# Reading the UbiT surface: how a nanobody's side chains meet a phenylalanine patch and a charged helix

The target is the ubiquinone anaerobic biosynthesis accessory factor UbiT from unclassified Pseudoalteromonas. The binder is a nanobody of 123 residues, numbered here straight along the chain rather than by an antibody scheme.

Target sequence: MKNYLESSIKNGLAILPIMGSKLLAAMPNVVQKAPLQQVLNYVFREELGTGELEFLAGRILKLEVTDLHHCWYIGLIQGSLKIIEGPHFDVEFKGQLNDFIRLSAGRADPDQLFFNRRLAIAGDTELGLEIKSCLENLDPQNLPKPLHWLSQSHCNLLEKYGFDL

Starting nanobody: QVQLQESGGGLVQAGSSLRLACAATGSILRIDTMGWYRQAPGKQRGMVAIIRENGRTKYADSVKGRFTISRDNAKNTVYLQMNSLKPEDTATYYCHALPIVRAGGESVLDPYWGQGTQVTVSS

Structure prediction before any mutation:
């Protein structure tokens, strides 16, 4: 029973990106964009208020989550982060869902993810390094409380059941 | 293309010091992060120390206070001063760098590894 439960948890964690990809493909773009946009503005509210994100003004970040088979285009418009239409972008970040979750939870160092080719930056790499610096300074307490708890719980499961960096 | 050349490994007694060096050469626009990883037989490769272009450092807990990383940006060279060496520090030490290079007409942040240098600490 113990080994069966562990196997079921490992299998559930492994298929989560596939299920997420299918859900996103079925959703209208407006429905998927609004929650992500609100979370981004909440997480970066301090940096937005201090002007630390002004390097993004007039520029577009493409965020590609490879195992979700989905990407978002993010810009800074009138002092807030907005998810906009592509396909134009200035810099691209690529990674997998669980690694982005680890980053938001403070459970992964961006440098180590780049070293292991789990994150990639291409295009305007100067802009990419500014974004990398923001990720390095990200406080996981900036997540909304429910998301903070969920991200910590998810990472605990990832670490317990052998989803190593 | 970028190449990383390590030097400074060897066999030493416990309590001794070693200094590793790693020079990056090739078509490099700039280097964001340089550092050292190590791998003992049967273990996963782990971070030892990293240093950014602006001088900010990070160390593994097992080496804090004993190892010091430094960097010469003009020479694209990273150094690891290893003091108070212990037998558990025995490993192959790999230089790592995160340069910006050109690939296919665009700039990319692309990781490179050195070939590794052996450090053996006898008791």
């Amino acid at each position: 029973m113990k080994n069966y439960l562990e196997s079921s948890i490992k299998n559930g964690l492994a298929i989560l990106p596939i299920m997420g990809s299918k859900l996103l493909a079925a959703m209208p773009n407006v429905v998927q964009k609004a929650p992500l946009q609100q979370v981004l503005n909440y997480v970066f509210r301090e940096e937005l208020g201090t002007g630390e994100l002004e390097f993004l003004a007039g520029r577009i970040l493409k965020l590609e989550v490879t195992d979700l088979h989905h990407c978002w285009y993010i810009g800074l418009i009138q002092g807030s982060l907005k998810i906009i239409e592509g396909p134009h972008f200035d810099v691209e970040f690529k990674g997998q869902l669980n690694d982005f979750i680890r980053l938001s939870a403070g459970r992964a160092d961006p440098d180590q993810l780049f070293f292991n080719r789990r994150l990639a930056i291409a295009g305007d790499t100067e802009l990419g390094l500014e974004i990398k610096s923001c990720l390095e300074n990200l406080d996981p307490q900036n997540l909304p409380k429910p998301l903070h708890w969920l991200s910590q719980s998810h990472c605990n499961l990832l670490e317990k059941y052998g989803f190593d960096l | 293309q970028v190449q990383l050349q390590e030097s400074g490994g060897g066999l030493v007694q416990a309590g001794s010091s070693l200094r590793l060096a790693c020079a990056a050469t090739g078509s490099i626009l700039r280097i964001d992060t340089m550092g050292w990883y190590r791998q003992a037989p049967g273990k996963q490769r782990g971070m030892v120390a990293i240093i950014r272009e602006n001088g900010r450092t990070k160390y593994a807990d097992s080496v804090k206070g004993r190892f010091t990383i430094s960097r010469d940006n003009a020479k694209n060279t990273v150094y690891l001063q290893m003091n108070s060496l212990k037998p558990e520090d025995t490993a192959t030490y790999y230089c790592h760098a995160l340069p910006i290079v050109r690939a296919g007409g665009e700039s990319v942040l692309d990781p490179y590894w050195g070939q590794g240098t052996q450090v053996t600490v006898s008791s």

The structures are modelled, and each effect described below comes from a computed judgement of the interface, not from a laboratory measurement.

The site on the target combines three kinds of surface. F114 and F115 form a greasy patch, with L129 adding more hydrophobic surface. Around them lie charges: acidic D109, D111, E126 and E136, and basic R117 and K132. Finally, the stretch from I121 to G123 offers its backbone for pairing.

In the starting model, the nanobody's CDR3 covers much of this. L98 and P111 pack on the phenylalanines, I100 packs on T125 and L129, and S107 and L109 form backbone hydrogen bonds with G123 and I121. CDR1 and CDR2 supply charge: R30 pairs with E126, R52 with D111 and E136, and K58 with D109. This design is the first reference.

## The far end of CDR3

The first step combined E106L + P111S, and it ranked worse than the reference. E106 had only grazed A122 and G123, while P111 packed on F115 and R117 and made a backbone hydrogen bond to R117. The model could not place either new side chain reliably. Serine offers less hydrophobic surface than proline, which may have contributed, but the pair cannot be separated. The reference stayed.

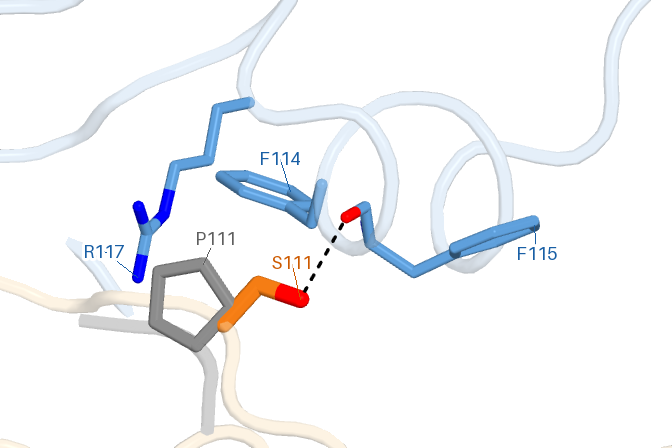
Close-up of P111S, with the old side chain gray, the new one orange and target residues F114, F115 and R117 blue. These views use one predicted model apiece and draw its polar contacts as dashes; the text follows the consensus of the predictions, so the two can differ.

Next came E106V alone, which was predicted to be neutral. Valine made no lasting contact with the target, and the glutamate had made very little, so there was probably not much to lose. P111 gained packing on F114, without a clear benefit. The reference was unchanged.

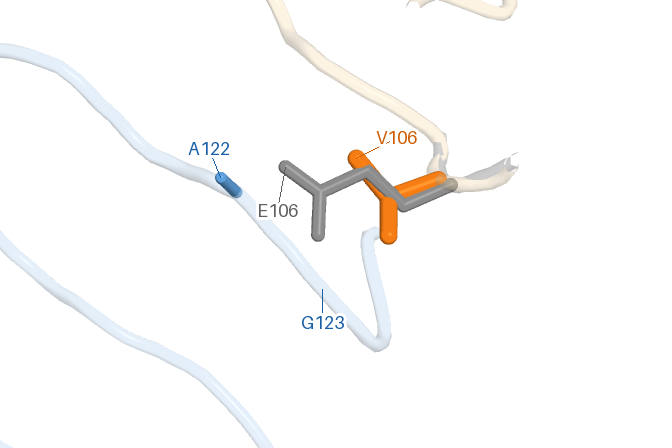
Close-up of E106V beside target residues A122 and G123.

The step H96I + P111F was predicted to diminish binding strongly. Both original residues packed on F115, and the model lost confidence in where their replacements sat. Phenylalanine is much bulkier than proline and may not fit here, though the histidine change could share the blame. The reference was kept.

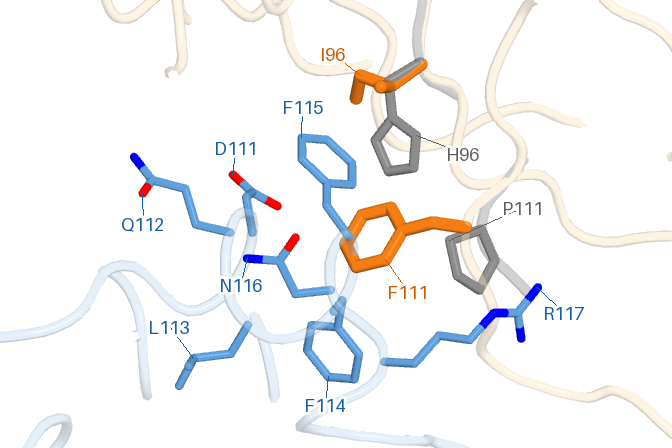
Close-up of H96I and P111F laid onto the earlier pose, with target residues D111 to R117.

S107W put a large aromatic ring where a small serine had packed on T125 and paired through its backbone with G123. It ranked worse, and the tryptophan had no dependable position. A broad, rigid ring is probably hard to fit so close to the target's backbone. The reference did not move.

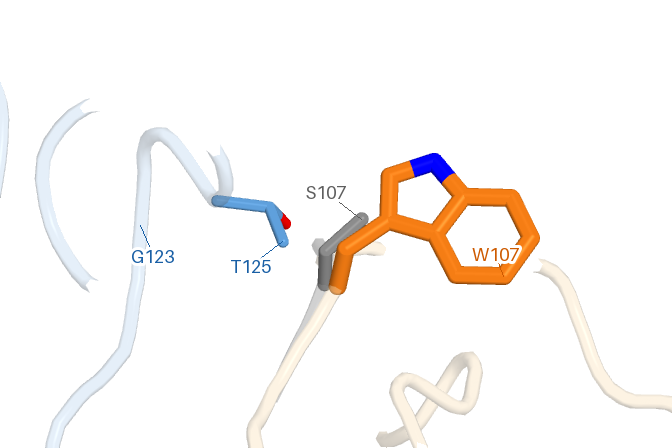
Close-up of S107W beside target residues G123 and T125.

## From the charged loops to the phenylalanine patch

One step changed all three CDRs: R30I + R52N + L98V + S107T. It was predicted to be strongly deleterious, with none of the four new side chains confidently placed. The first two changes removed positive charges that had paired with E126, D111 and E136, a plausible cost on an acidic surface. Even so, the step cannot say which change mattered most. The reference remained.

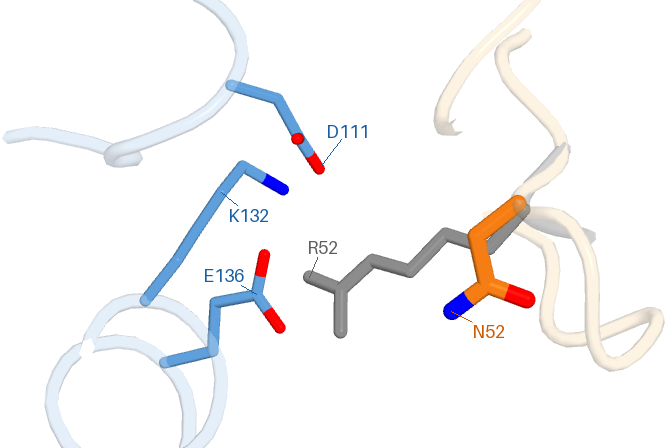
Close-up of R52N laid onto the earlier pose, with target residues D111, K132 and E136.

P99V changed a CDR3 residue that did not touch the target before or after. It ranked better, and the design with V99 became the new reference. The contacts do not explain the gain; the model even lost the backbone hydrogen bond from P111 to R117. An effect on the loop's own shape is possible, but not shown.

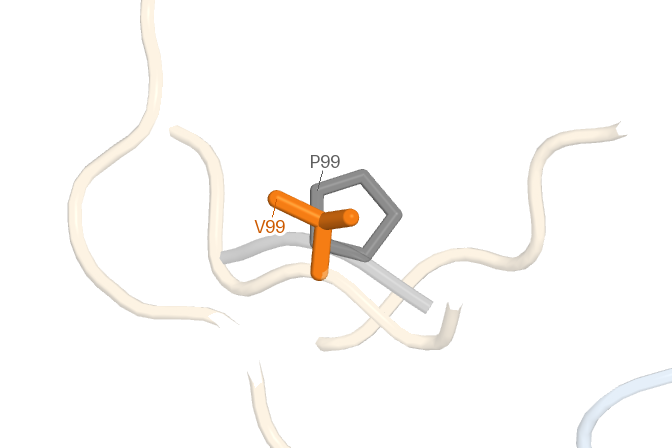
Close-up of P99V, where no target residue is near enough to be drawn.

On that background, L98H + P111V ranked far worse. L98 had packed on D111 and F114, and P111 on F115 and R117; neither replacement settled into a reliable position. Histidine is more polar than leucine and so perhaps less suited to a greasy patch, but the valine change came with it. The V99 design stayed as the reference.

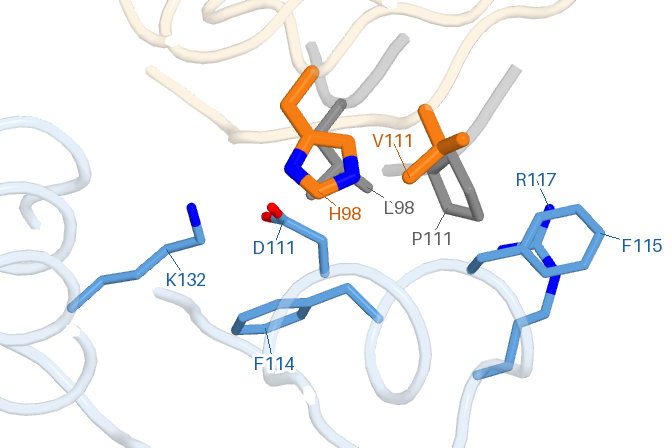
Close-up of L98H and P111V, with target residues D111, F114, F115, R117 and K132.

## The stretch beside the target's strand

E106V returned, this time with a partner: E106V + S107N. The pair was predicted to boost binding and was carried forward. N107 kept both the backbone pairing with G123 and the packing on T125, while V106 still made no steady contact. Since E106V alone had been neutral on the earlier reference, the asparagine may matter more, but the contacts show no new interaction to account for it.

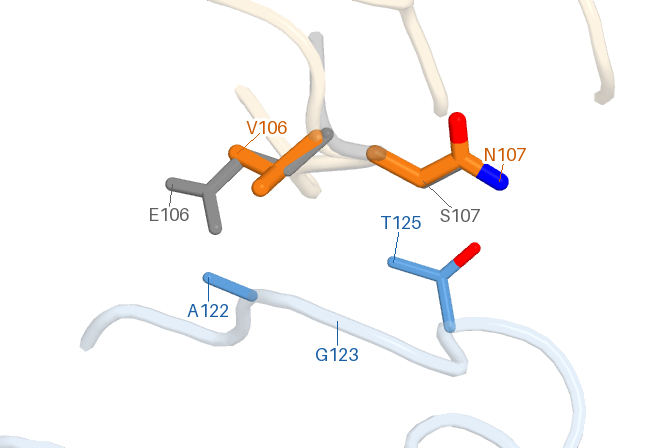
Close-up of E106V and S107N, with target residues A122, G123 and T125.

N107R then tested a long, charged side chain at the same position. It was predicted to be neutral. R107 preserved the pairing with G123 and the packing on T125, so its extra length and charge apparently brought neither a useful new contact nor a serious clash. N107 stayed in the reference.

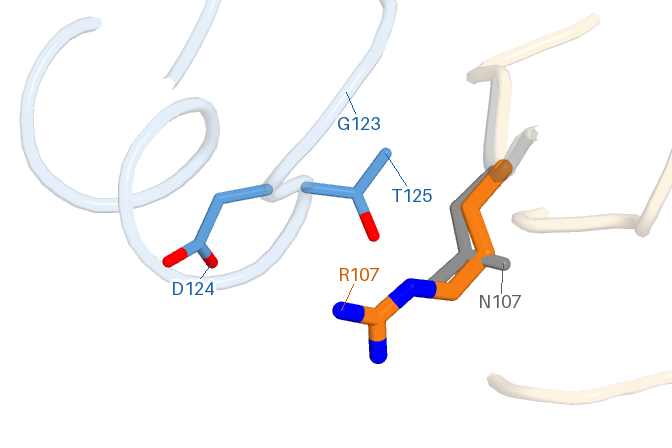
Close-up of N107R beside target residues G123, D124 and T125.

The step I100D + L109F was predicted to diminish binding by a wide margin. I100 had packed on T125 and L129; L109 had packed on F114, I121, L129 and K132, while its backbone paired with I121. Neither new side chain had a trustworthy position. A charged aspartate is a poor match for hydrophobic L129, a likely part of the problem, but the separate effects are unknown. The reference stood.

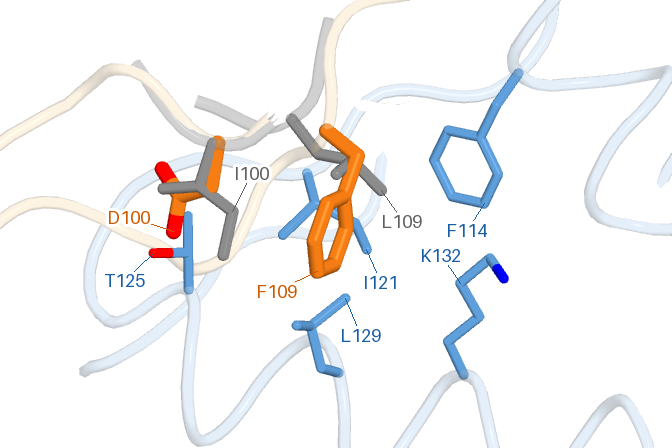
Close-up of I100D and L109F laid onto the earlier pose, with target residues F114, I121, T125, L129 and K132.

## CDR2, and position 107 again

K58D reversed a charge in CDR2 and was predicted to be neutral. The lysine's salt bridge with D109 disappeared, as expected when one acid faces another. Elsewhere, Y37 gained a hydrogen bond to Q112 and R56 a salt bridge with E136, which may have offset the loss. K58 was retained.

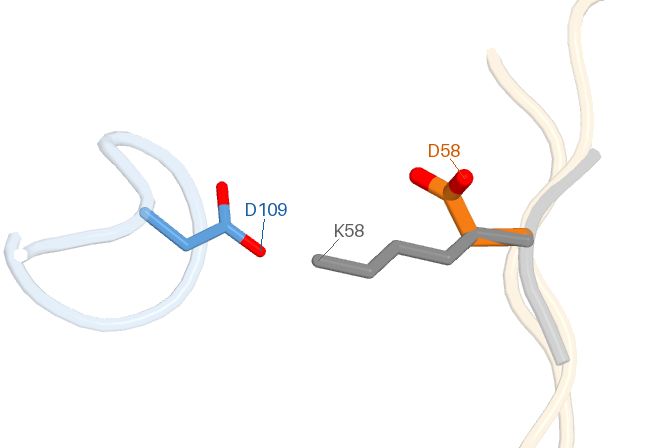
Close-up of K58D beside target residue D109.

N107I ranked far worse, even though I107 kept the pairing with G123 and the packing on T125. The local contacts therefore do not explain the drop. Farther away, T33 lost its hydrogen bond to D111 and its packing there, which may be part of the cost. The reference kept N107.

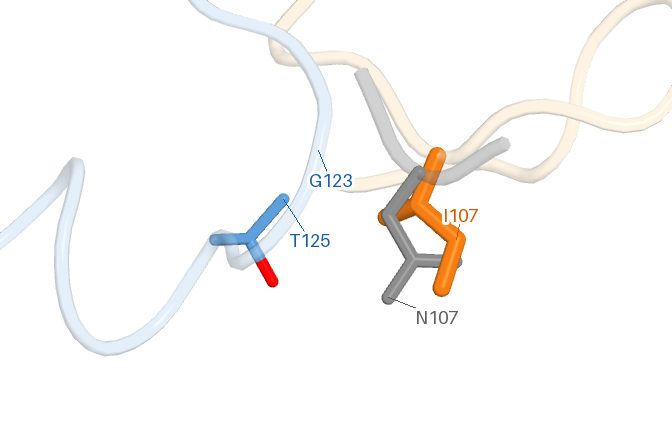
Close-up of N107I beside target residues G123 and T125.

E53R replaced an acid in CDR2 that had made no steady contact. It was predicted to be beneficial and joined the reference. R53 packed on L129, probably through the carbon-rich part of its long side chain, and a positive charge also suits a neighbourhood rich in acids. The gain came despite R30 losing its own packing on L129.

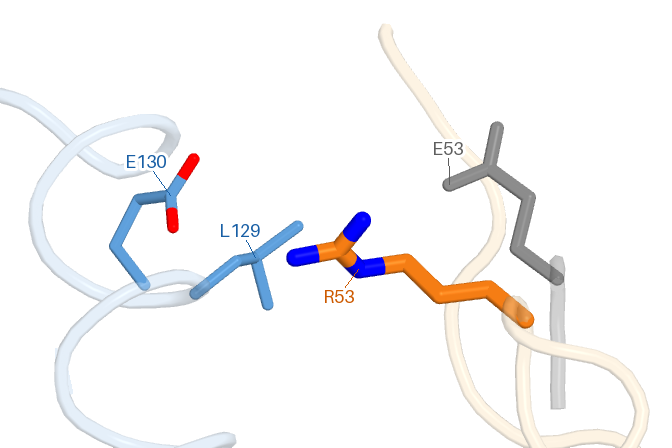
Close-up of E53R beside target residues L129 and E130.

## CDR3's outer turn, the patch and CDR1

G104R added a long, charged side chain to a part of CDR3 facing away from any steady contact. It was predicted to be neutral. The arginine found no partner on the target either, which fits the lack of effect. G104 stayed.

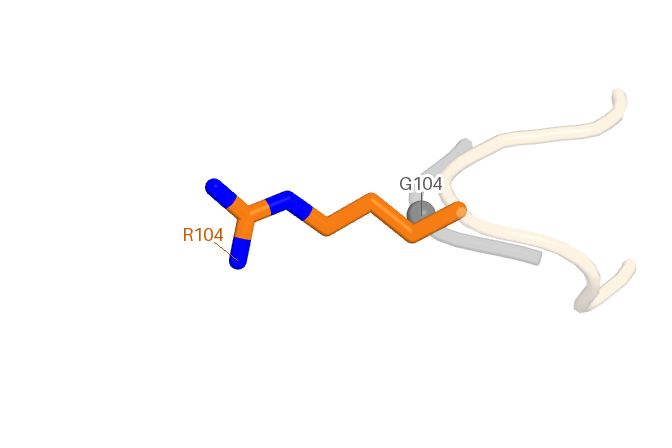
Close-up of G104R, where no target residue is near enough to be drawn.

L98F, tested alone, swapped one hydrophobic side chain for a larger one against F114 and F115. It was predicted to be strongly deleterious, and the model could no longer place the residue confidently. Greasiness alone is evidently not enough in this model; the bulkier, flatter ring probably fits less well than leucine. The reference kept L98.

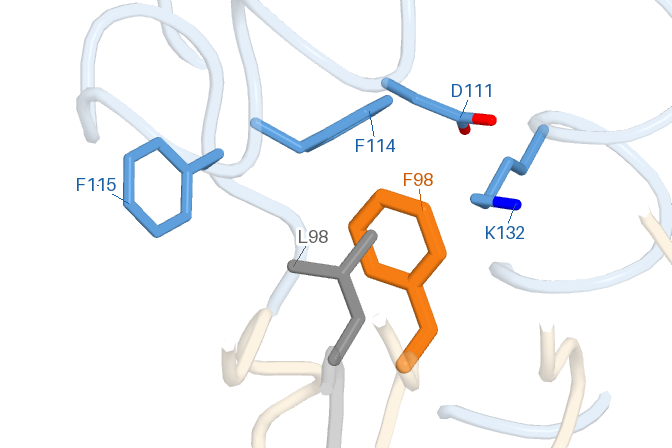
Close-up of L98F beside target residues D111, F114, F115 and K132.

The step R30K + I31V + A103E + N107G spanned CDR1 and CDR3. It ranked better, and all four changes were adopted. K30 kept the salt bridge with E126 and added packing on L129. G107 retained the backbone pairing with G123 but gave up the packing on T125, while V106 now packed on G123. V31 and E103 made no steady contact. Some packing by V108 and L109 was lost, so the balance is mixed, and no single change can claim the gain.

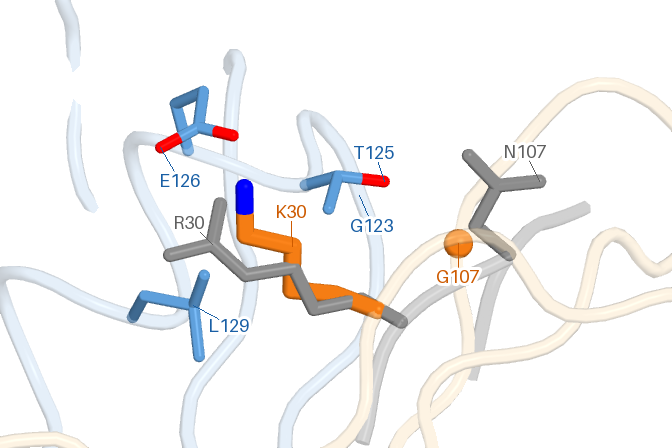
Close-up of R30K and N107G, with target residues G123, T125, E126 and L129.

G107S + P111F brought back two side chains seen before, the starting serine and the bulky phenylalanine. It ranked far worse, with neither residue reliably placed. Phenylalanine may again have been too large for the spot beside F115 and R117, but the serine change prevents a clean verdict. The reference from the previous step stood.

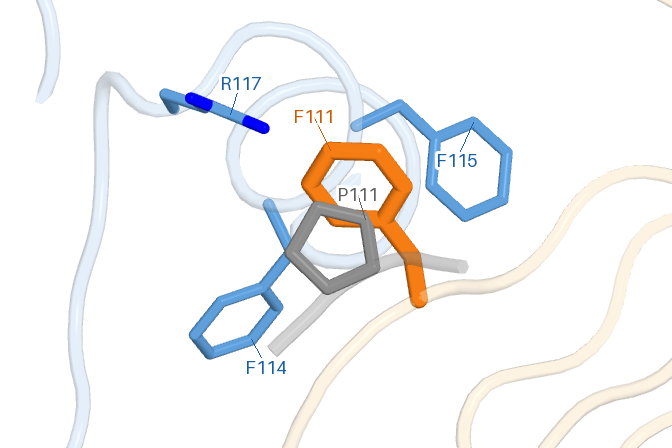
Close-up of P111F beside target residues F114, F115 and R117.

The best design overall is therefore the one carrying R30K, I31V, E53R, P99V, A103E, E106V and S107G. It ranked far better than the starting nanobody, with a confidently modelled interface.

Final nanobody: QVQLQESGGGLVQAGSSLRLACAATGSILKVDTMGWYRQAPGKQRGMVAIIRRNGRTKYADSVKGRFTISRDNAKNTVYLQMNSLKPEDTATYYCHALVIVREGGVGVLDPYWGQGTQVTVSS

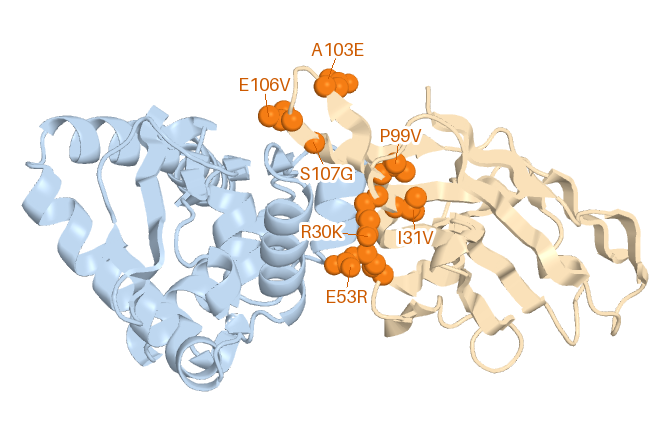
The whole final complex, with the target pale blue, the nanobody pale orange and the side chains that differ from the start shown as orange spheres.

## What this target wants from a binder

The predictions favor a compact hydrophobic contact on F114 and F115. Leucine at 98 is the clearest preference, since phenylalanine alone was strongly unfavorable; histidine and valine appeared only in losing combinations. Proline at 111 also looks worth keeping: serine, valine and phenylalanine all failed there, though never as lone changes. I100 and L109 are best left hydrophobic and unchanged, with the same caution.

Position 107 needs to keep its backbone pairing with G123. Glycine and asparagine appeared in improved designs and arginine was tolerated in place of asparagine, whereas tryptophan and isoleucine were unfavorable. Pairing alone is not sufficient, as isoleucine kept it.

Around the acidic residues, the predictions favor positive side chains: lysine or arginine at 30 facing E126, arginine at 52 facing D111 and E136, and arginine at 53 over L129. Position 58 is more forgiving, since losing its salt bridge with D109 was neutral.

The main things to avoid are bulky aromatics in tight CDR3 positions and acids against the hydrophobic surface. Residues without target contacts still deserve testing, as P99V shows, even when the reason for a gain stays unclear.